Mutating a minibinder against a LicD family protein

The target was a LicD family protein from the Telluria group, possibly a single domain of it, and the binder was a helical minibinder of 69 residues.

Target sequence: MVIAMKKADFPPLWPPGIHAVTLDELQAVAVTPFLADARRAIIFASFKQWIQKLQSLHVHAILWIDGSFLTAKYGPDDIDCIMWNPSAGIDLTDEQKLNVRALTDRNTVGRRFHVDFYMEAPCPGEMLHRQAYFKGLFGFQHDGKTPKGFVELTI

Starting binder sequence: MSEADKIFDELSGASREELEKFVRENRSEVRSAVRLFKFLLQDDPEDEDEDYVRDRREFVERLEEFLAR

In silico complex, binder last:
Amino acid sequence: MVIAMKKADFPPLWPPGIHAVTLDELQAVAVTPFLADARRAIIFASFKQWIQKLQSLHVHAILWIDGSFLTAKYGPDDIDCIMWNPSAGIDLTDEQKLNVRALTDRNTVGRRFHVDFYMEAPCPGEMLHRQAYFKGLFGFQHDGKTPKGFVELTI
Amino acid sequence: MSEADKIFDELSGASREELEKFVRENRSEVRSAVRLFKFLLQDDPEDEDEDYVRDRREFVERLEEFLAR
């Protein structure tokens, strides 16, 4: 057994491409059909709370969502995403700034909301390169060859 | 790391006397940490087995006990 540690691939839930979705559409595809998967219901409910808390603070961003949550795998551990260019739409109080800092701390968010995210805020000259990188990662199965879809959620 | 998580990391294992002294000497910082934890833990899903949530709820209860004194 030399290299037998590749992650298993499960059927993707979306066809190849980037698909803009709402939270309701994401739930309808990735949660509702999985009737016996209590884990999906738990992690999606936590993900919604994370989004709702960000929205309550007027934080806007584009999220690209990927990972086993977007496959037919039962019991995914978390929701993987990229948070692009987060910004606040209002002037925040000092307390609200601390809240935003906690909602954008990878350790806190991963442990509290079950979201494994990376923040990307490239300058305009680097945006295309960074997006191309993640399109390559999210747009293929683990074999690096078989195309799959992933989703975009605007918050 | 959030300021609340810093307080948790340093004091979650502290003796009752150490925690009481810290709260007495740092009431404003402790109130701020309690508010942040309540914000993060508000409307929690039924995921009671998660260490982060359980440990911080228990810690907040200890902090509130001393804040009330």

The target's site was mostly helical, combining nonpolar residues (Leu57, Leu98, Ala102, Leu103, Phe113) with polar and charged ones, including Gln49, Lys53, Glu95, Asn99, Asp105, Arg111 and Arg112. All structures and changes in binding described here were predicted, not measured. Each variant was made from, and compared with, the parent sequence, meaning the best design up to that point.

The first variant changed binder leucine 36 to tyrosine, aspartate 43 to histidine, aspartate 47 to glutamate and glutamate 50 to aspartate. On the target, Leu36 had rested against Asn99 and Ala102, Asp43 had made a backbone hydrogen bond to Gln49, Asp47 had grazed Ile42, and Glu50 had leaned on His114. The modelled interaction got much weaker. No reliable bound arrangement emerged, and no single mutation could be blamed.

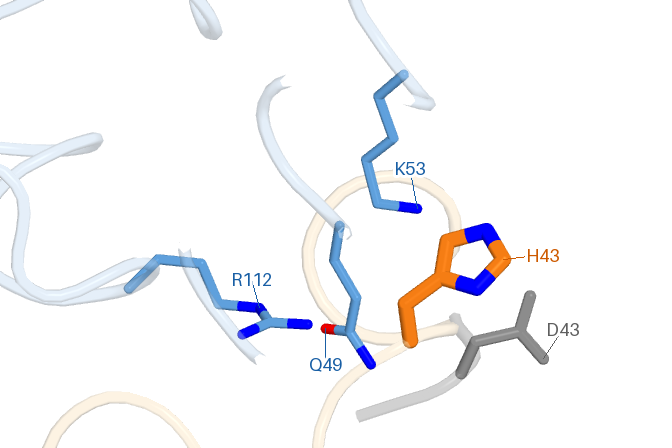
Aspartate 43 to histidine, overlaid on the parent's pose, with the old side chain gray, the new one orange and target Gln49, Lys53 and Arg112 blue. The close-ups each come from a single predicted structure, whose polar contacts are dashed; some don't hold up in repeat predictions, and the text doesn't count them.

Binder tyrosine 52, which lay in the fourth helix against target Arg111 and Arg112, was next changed to phenylalanine. This was expected to reduce affinity. The ring kept both contacts without its hydroxyl, but binder Asp43 lost its bond to Gln49 and binder Asp5 came near the like-charged target Asp105, so the cost may have been indirect.

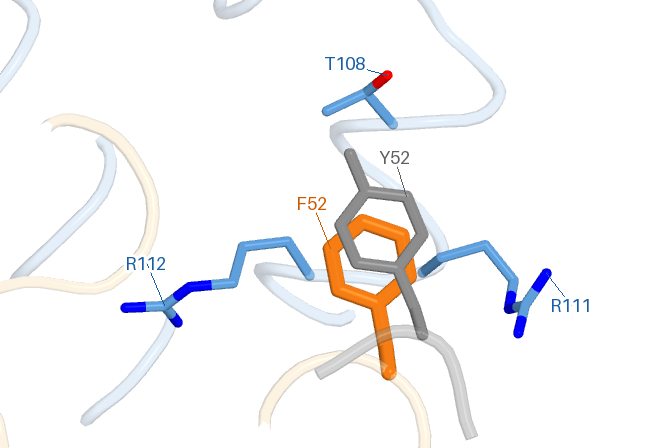
Tyrosine 52 to phenylalanine, beside target Thr108, Arg111 and Arg112.

Another variant changed binder valine 34 to alanine, arginine 35 to asparagine, glutamine 42 to aspartate and aspartate 44 to methionine. Val34 had lacked a steady contact, Arg35 and Asp44 had formed salt bridges with target Glu95 and Arg112 respectively, and Gln42 had made a backbone hydrogen bond to Lys53. Predicted affinity fell sharply. The binder shifted, Asn35 and Asp42 only brushed their partners, and Met44 lay against Arg112. Losing these polar links together probably contributed.

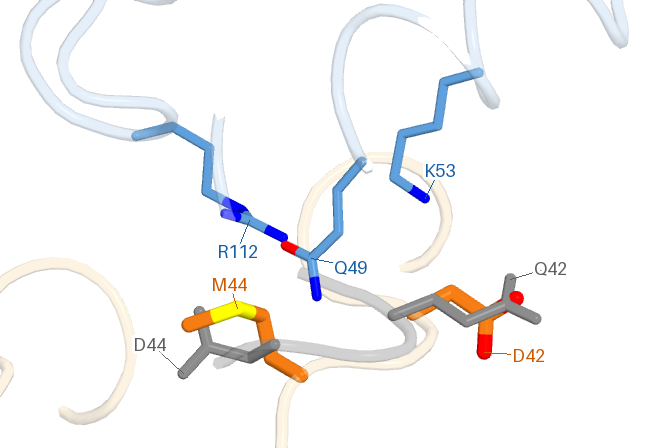
Glutamine 42 to aspartate and aspartate 44 to methionine, with target Gln49, Lys53 and Arg112.

Near the binder's amino terminus, serine 2, which scarcely reached target Ala102, became threonine. The modelled interaction got stronger. Thr2 settled against Ala102, plausibly because its extra methyl group suited that small nonpolar side chain. This variant became the parent sequence.

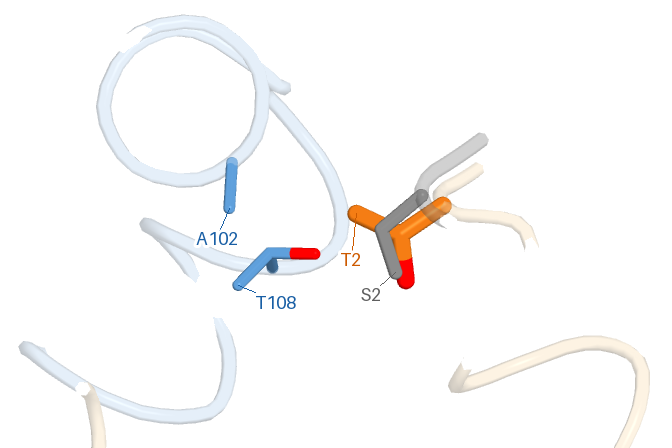
Serine 2 to threonine, near target Ala102 and Thr108.

With Thr2 in place, binder tyrosine 52, still against target Arg111 and Arg112, was again changed to phenylalanine. The mutation was expected to reduce affinity here too. Both contacts persisted, leaving the loss unexplained.

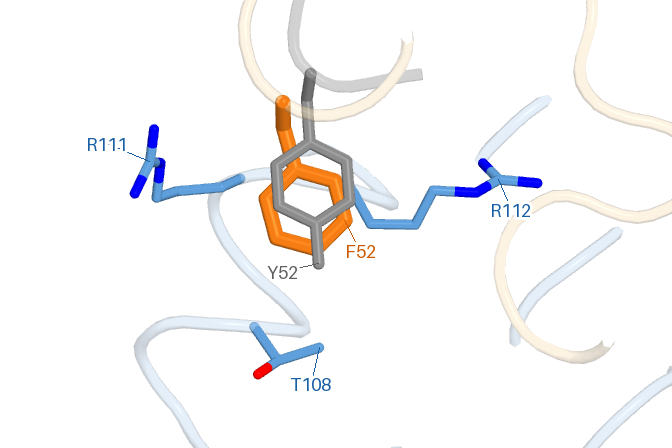
Tyrosine 52 to phenylalanine, with target Thr108, Arg111 and Arg112.

In the binder's third helix, leucine 36, which covered target Asn99 and Ala102, became glutamate. The modelled interaction weakened. Glu36 kept only Ala102, and binder Phe39 lost target Leu57, although Thr2 gained contact with target Asp105. A carboxylate probably suited this uncharged patch less well than leucine did.

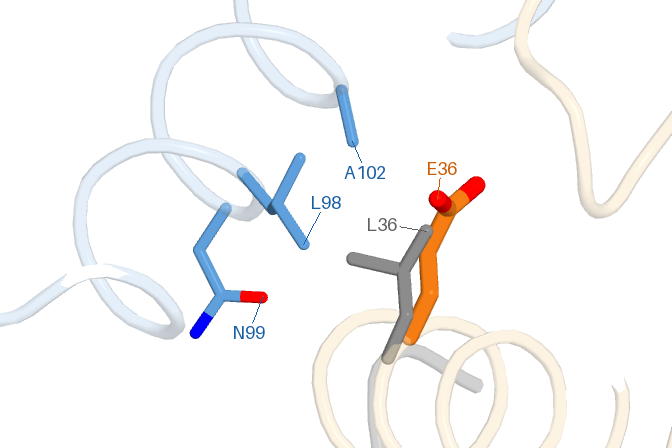
Leucine 36 to glutamate, facing target Leu98, Asn99 and Ala102.

Binder threonine 2, resting on target Ala102, was then changed to arginine. This was expected to reduce affinity greatly. Arg2 found no steady partner, and binder Met1 lost a backbone hydrogen bond to target Asp105, suggesting that the long, charged side chain unseated the terminus.

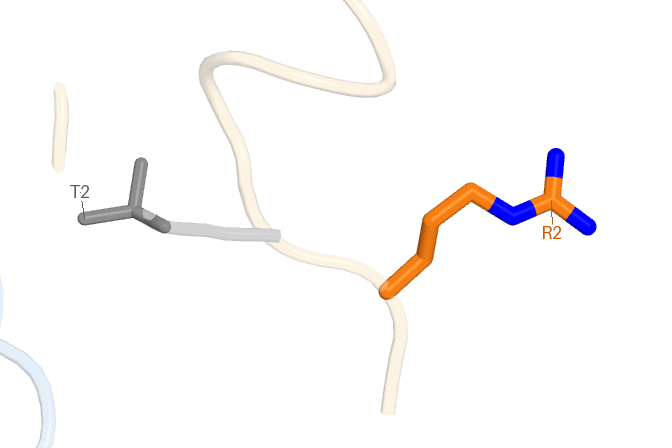
Threonine 2 to arginine, with the parent overlaid on the variant's pose.

Tryptophan replaced binder aspartate 43, a loop residue that in this parent had both a backbone hydrogen bond to target Gln49 and a salt bridge with Lys53. The modelled interaction became far weaker. The binder could not be placed with confidence, perhaps because the mutation removed a paired charge while adding considerable bulk.

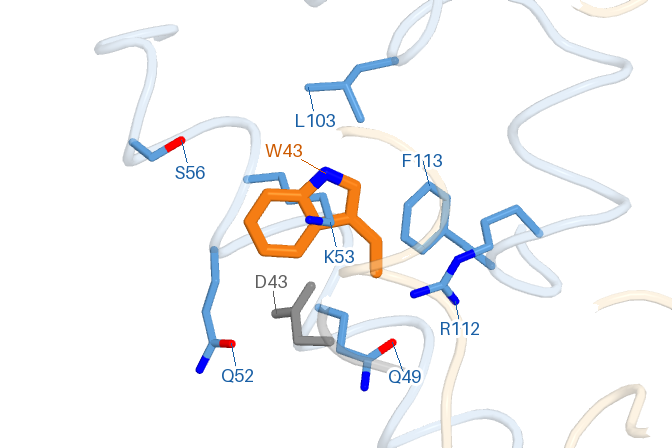
Aspartate 43 to tryptophan, on the parent's pose, near target Gln49, Lys53, Arg112 and Phe113.

Further along that loop, binder aspartate 47, which only grazed target Ile42, became tyrosine. Predicted affinity stayed about the same. Tyr47 lay against target Ala45, Ser46 and Gln49 and hydrogen bonded to the backbone of the first two, while binder Val53 reached Arg112. However, Asp43 lost its bond to Gln49, which may have offset the gains. The mutation was not kept.

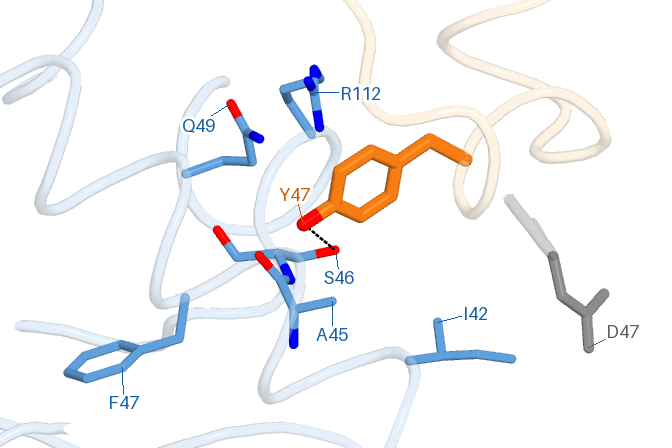
Aspartate 47 to tyrosine, with the parent overlaid on the new pose, near target Ile42, Ala45, Ser46 and Gln49.

Binder leucine 40 was changed to lysine. The leucine had nestled against target Ala102 and Phe113 and made a backbone hydrogen bond to Arg112. A large reduction in affinity was expected. No dependable pose was found, consistent with the cost of burying a charge among nonpolar residues.

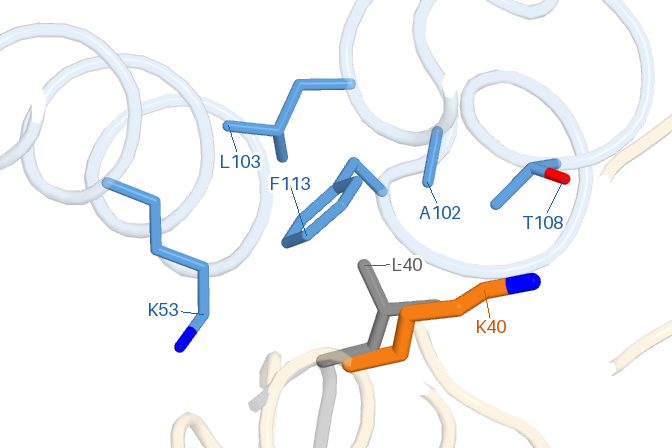
Leucine 40 to lysine, on the parent's pose, near target Ala102, Leu103 and Phe113.

Binder aspartate 44, only lightly touching target Gln49 and Arg112 in this parent, was lengthened to glutamate. The modelled interaction was essentially unchanged in strength. Glu44 hydrogen bonded to Gln49 and formed a salt bridge with Arg112, but binder Asp43 exchanged its own bond to Gln49 for simple packing. The changes may have cancelled out, and the parent sequence was retained.

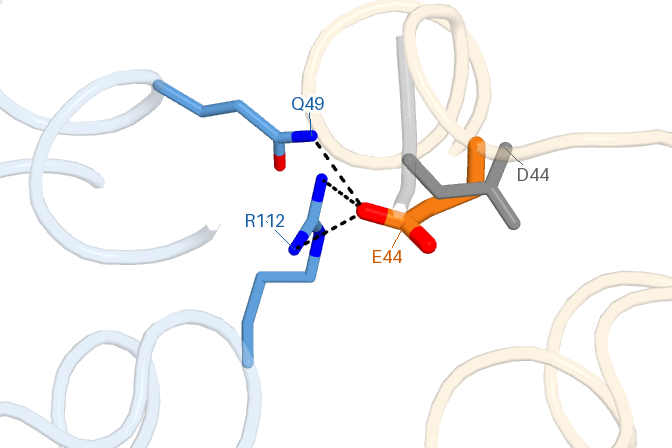
Aspartate 44 to glutamate, beside target Gln49 and Arg112.

Serine was then tried in place of binder leucine 36, the neighbor of target Asn99 and Ala102. The modelled interaction got much weaker. Ser36 merely skimmed Asn99, and a regained backbone hydrogen bond from binder Gln42 to target Lys53 did not compensate. Serine was probably too small and polar to cover the patch.

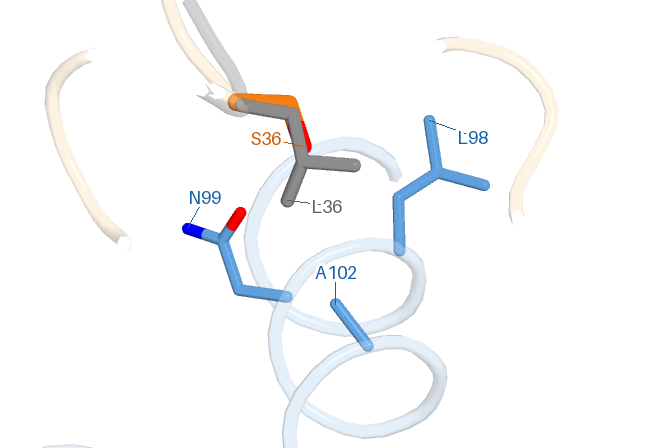
Leucine 36 to serine, facing target Leu98, Asn99 and Ala102.

Binder aspartate 43, the partner of target Gln49 and Lys53, was changed to valine. This was expected to reduce affinity severely, and no trustworthy complex emerged. Since compact valine fared like bulky tryptophan, loss of the carboxylate seemed a likelier cause than size alone.

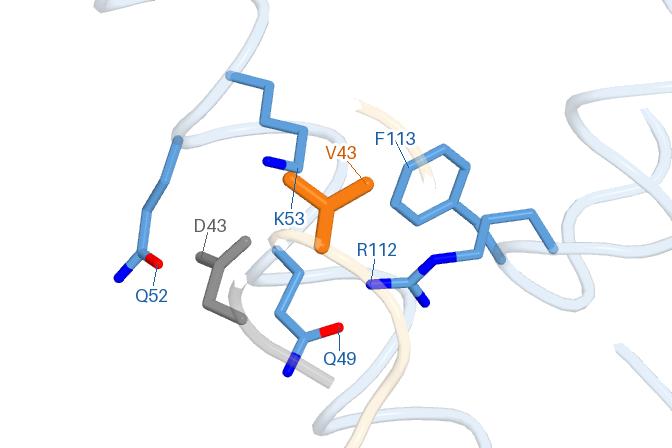
Aspartate 43 to valine, on the parent's pose, near target Gln49, Lys53 and Arg112.

Binder phenylalanine 39 became methionine. It had sat among target Lys53, Leu57, Asn99 and Leu103, with a backbone hydrogen bond to Lys53. Predicted affinity dropped steeply, and the binder's placement became uncertain. Although also nonpolar, flexible methionine apparently could not fill the space as a broad, rigid ring did.

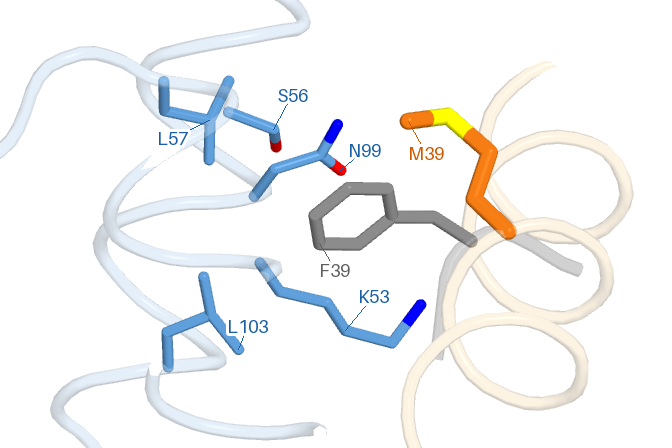
Phenylalanine 39 to methionine, on the parent's pose, among target Lys53, Leu57, Asn99 and Leu103.

A combined variant changed binder threonine 2 to aspartate, glutamine 42 to lysine, aspartate 47 to asparagine and tyrosine 52 to arginine. On the target, Thr2 had contacted Ala102, Gln42 and Asp47 had brushed Lys53 and Ile42 respectively, and Tyr52 had lain against Arg111 and Arg112. The modelled interaction weakened greatly, with no reliable pose. New positive charges near basic target residues may have been repelled, though no mutation was tested alone.

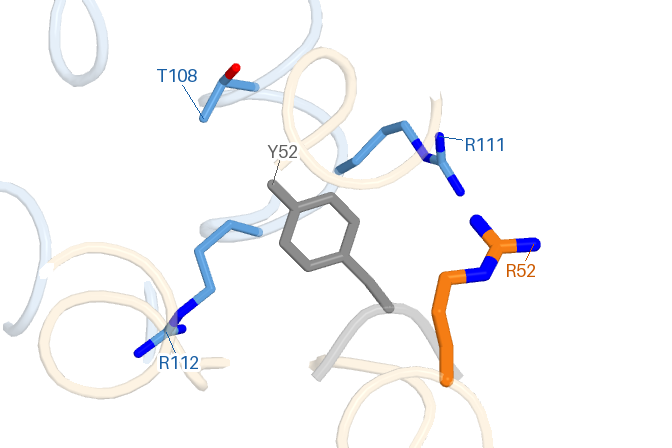
Tyrosine 52 to arginine, on the parent's pose, beside target Thr108, Arg111 and Arg112.

The next variant changed binder leucine 36 to phenylalanine, phenylalanine 39 to methionine, glutamine 42 to methionine and aspartate 47 to glutamate. The first two had covered the target surface around Leu57, Asn99 and Ala102, while the others had grazed Lys53 and Ile42. The set was expected to reduce affinity sharply. The binder again lacked a convincing placement, for which losing Phe39 could have sufficed, as it had on its own.

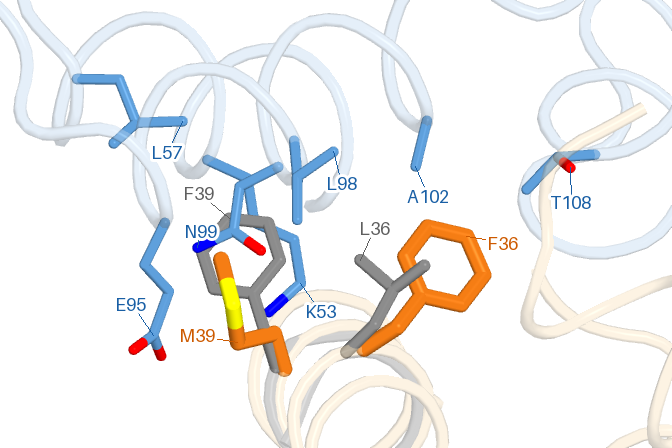
Phenylalanine 39 to methionine and leucine 36 to phenylalanine, on the parent's pose, near target Lys53, Leu57, Asn99 and Ala102.

Another combination changed binder alanine 33 to valine, arginine 35 to asparagine, aspartate 44 to methionine and tyrosine 52 to phenylalanine. Ala33 had made no steady contact, Arg35 had formed a salt bridge with target Glu95, Asp44 had brushed Gln49 and Arg112, and Tyr52 had rested on Arg111 and Arg112. This variant was expected to enhance affinity, and it became the parent sequence.

Val33 made no steady contact either, Asn35 hydrogen bonded to Glu95, Met44 lay against Arg112, and Phe52 kept both arginines. Binder Thr2 and Asp43 also gained packing against target Asp105 and Gln49, respectively. Methionine may have suited the hydrocarbon stretch of Arg112, but the gain belonged to the whole set. Context seemed to matter, since Phe52 alone, and Asn35 and Met44 in another combination, had accompanied weaker predicted binding.

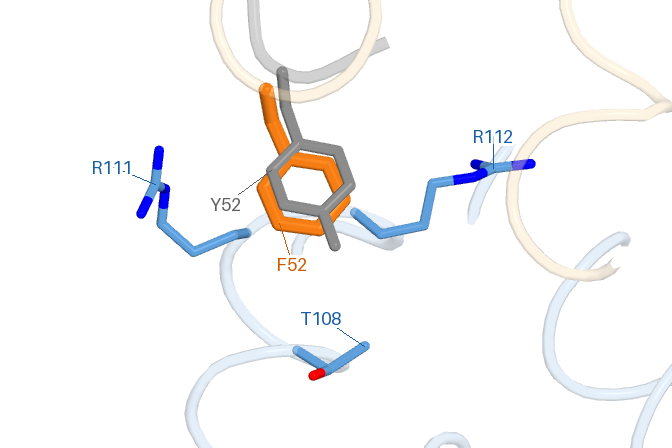
Tyrosine 52 to phenylalanine, shown near target Thr108, Arg111 and Arg112.

In the new parent, binder leucine 36, still against target Asn99 and Ala102, became threonine. The modelled interaction got weaker. Thr36 made only glancing contact with target Leu98, Asn99 and Ala102, suggesting that it lacked leucine's nonpolar reach.

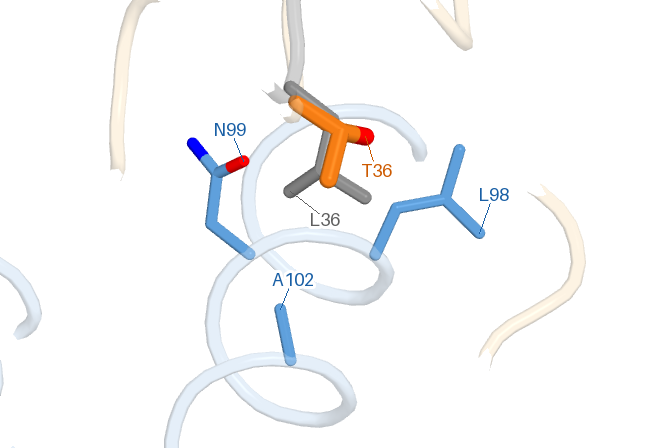
Leucine 36 to threonine, facing target Leu98, Asn99 and Ala102.

The best design overall carried serine 2 to threonine, alanine 33 to valine, arginine 35 to asparagine, aspartate 44 to methionine and tyrosine 52 to phenylalanine. Its interface was confidently predicted, and its modelled interaction was far stronger than that of the starting design.

Final binder sequence: MTEADKIFDELSGASREELEKFVRENRSEVRSVVNLFKFLLQDMPEDEDEDFVRDRREFVERLEEFLAR

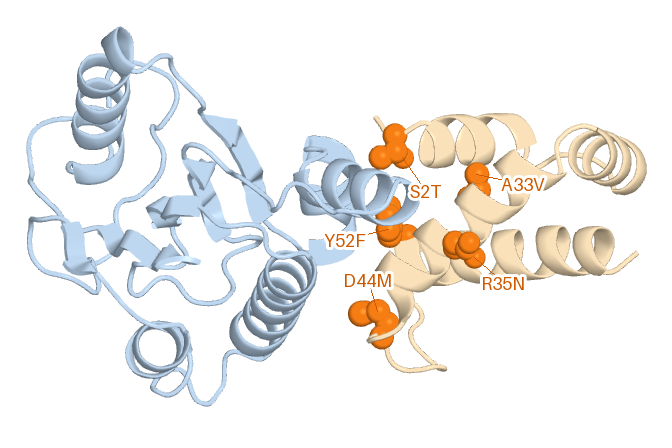
The final complex, with the target pale blue, the binder pale orange and the side chains that differ from the start as orange spheres.

Against this target, the predictions favored a nonpolar core on the binder's third helix: an aromatic Phe39 against target Leu57 and Leu103, Leu40 against Ala102 and Phe113, and Leu36 over Asn99 and Ala102. Around that core they favored an acidic Asp43, paired in the final design with target Lys53 and Arg112, and a compact Thr2 on Ala102. Binder Val33, Asn35, Met44 and Phe52 were favored only as a group, which kept an aromatic ring against the target's arginines.

The predictions argued against putting charge into the core, shrinking Leu36, trading the Phe39 ring for a flexible chain, removing the Asp43 carboxylate or placing arginine at position 2. Extra loop contacts from Glu44 or Tyr47 brought no expected gain, and each came with the loss of a hydrogen bond the binder already had.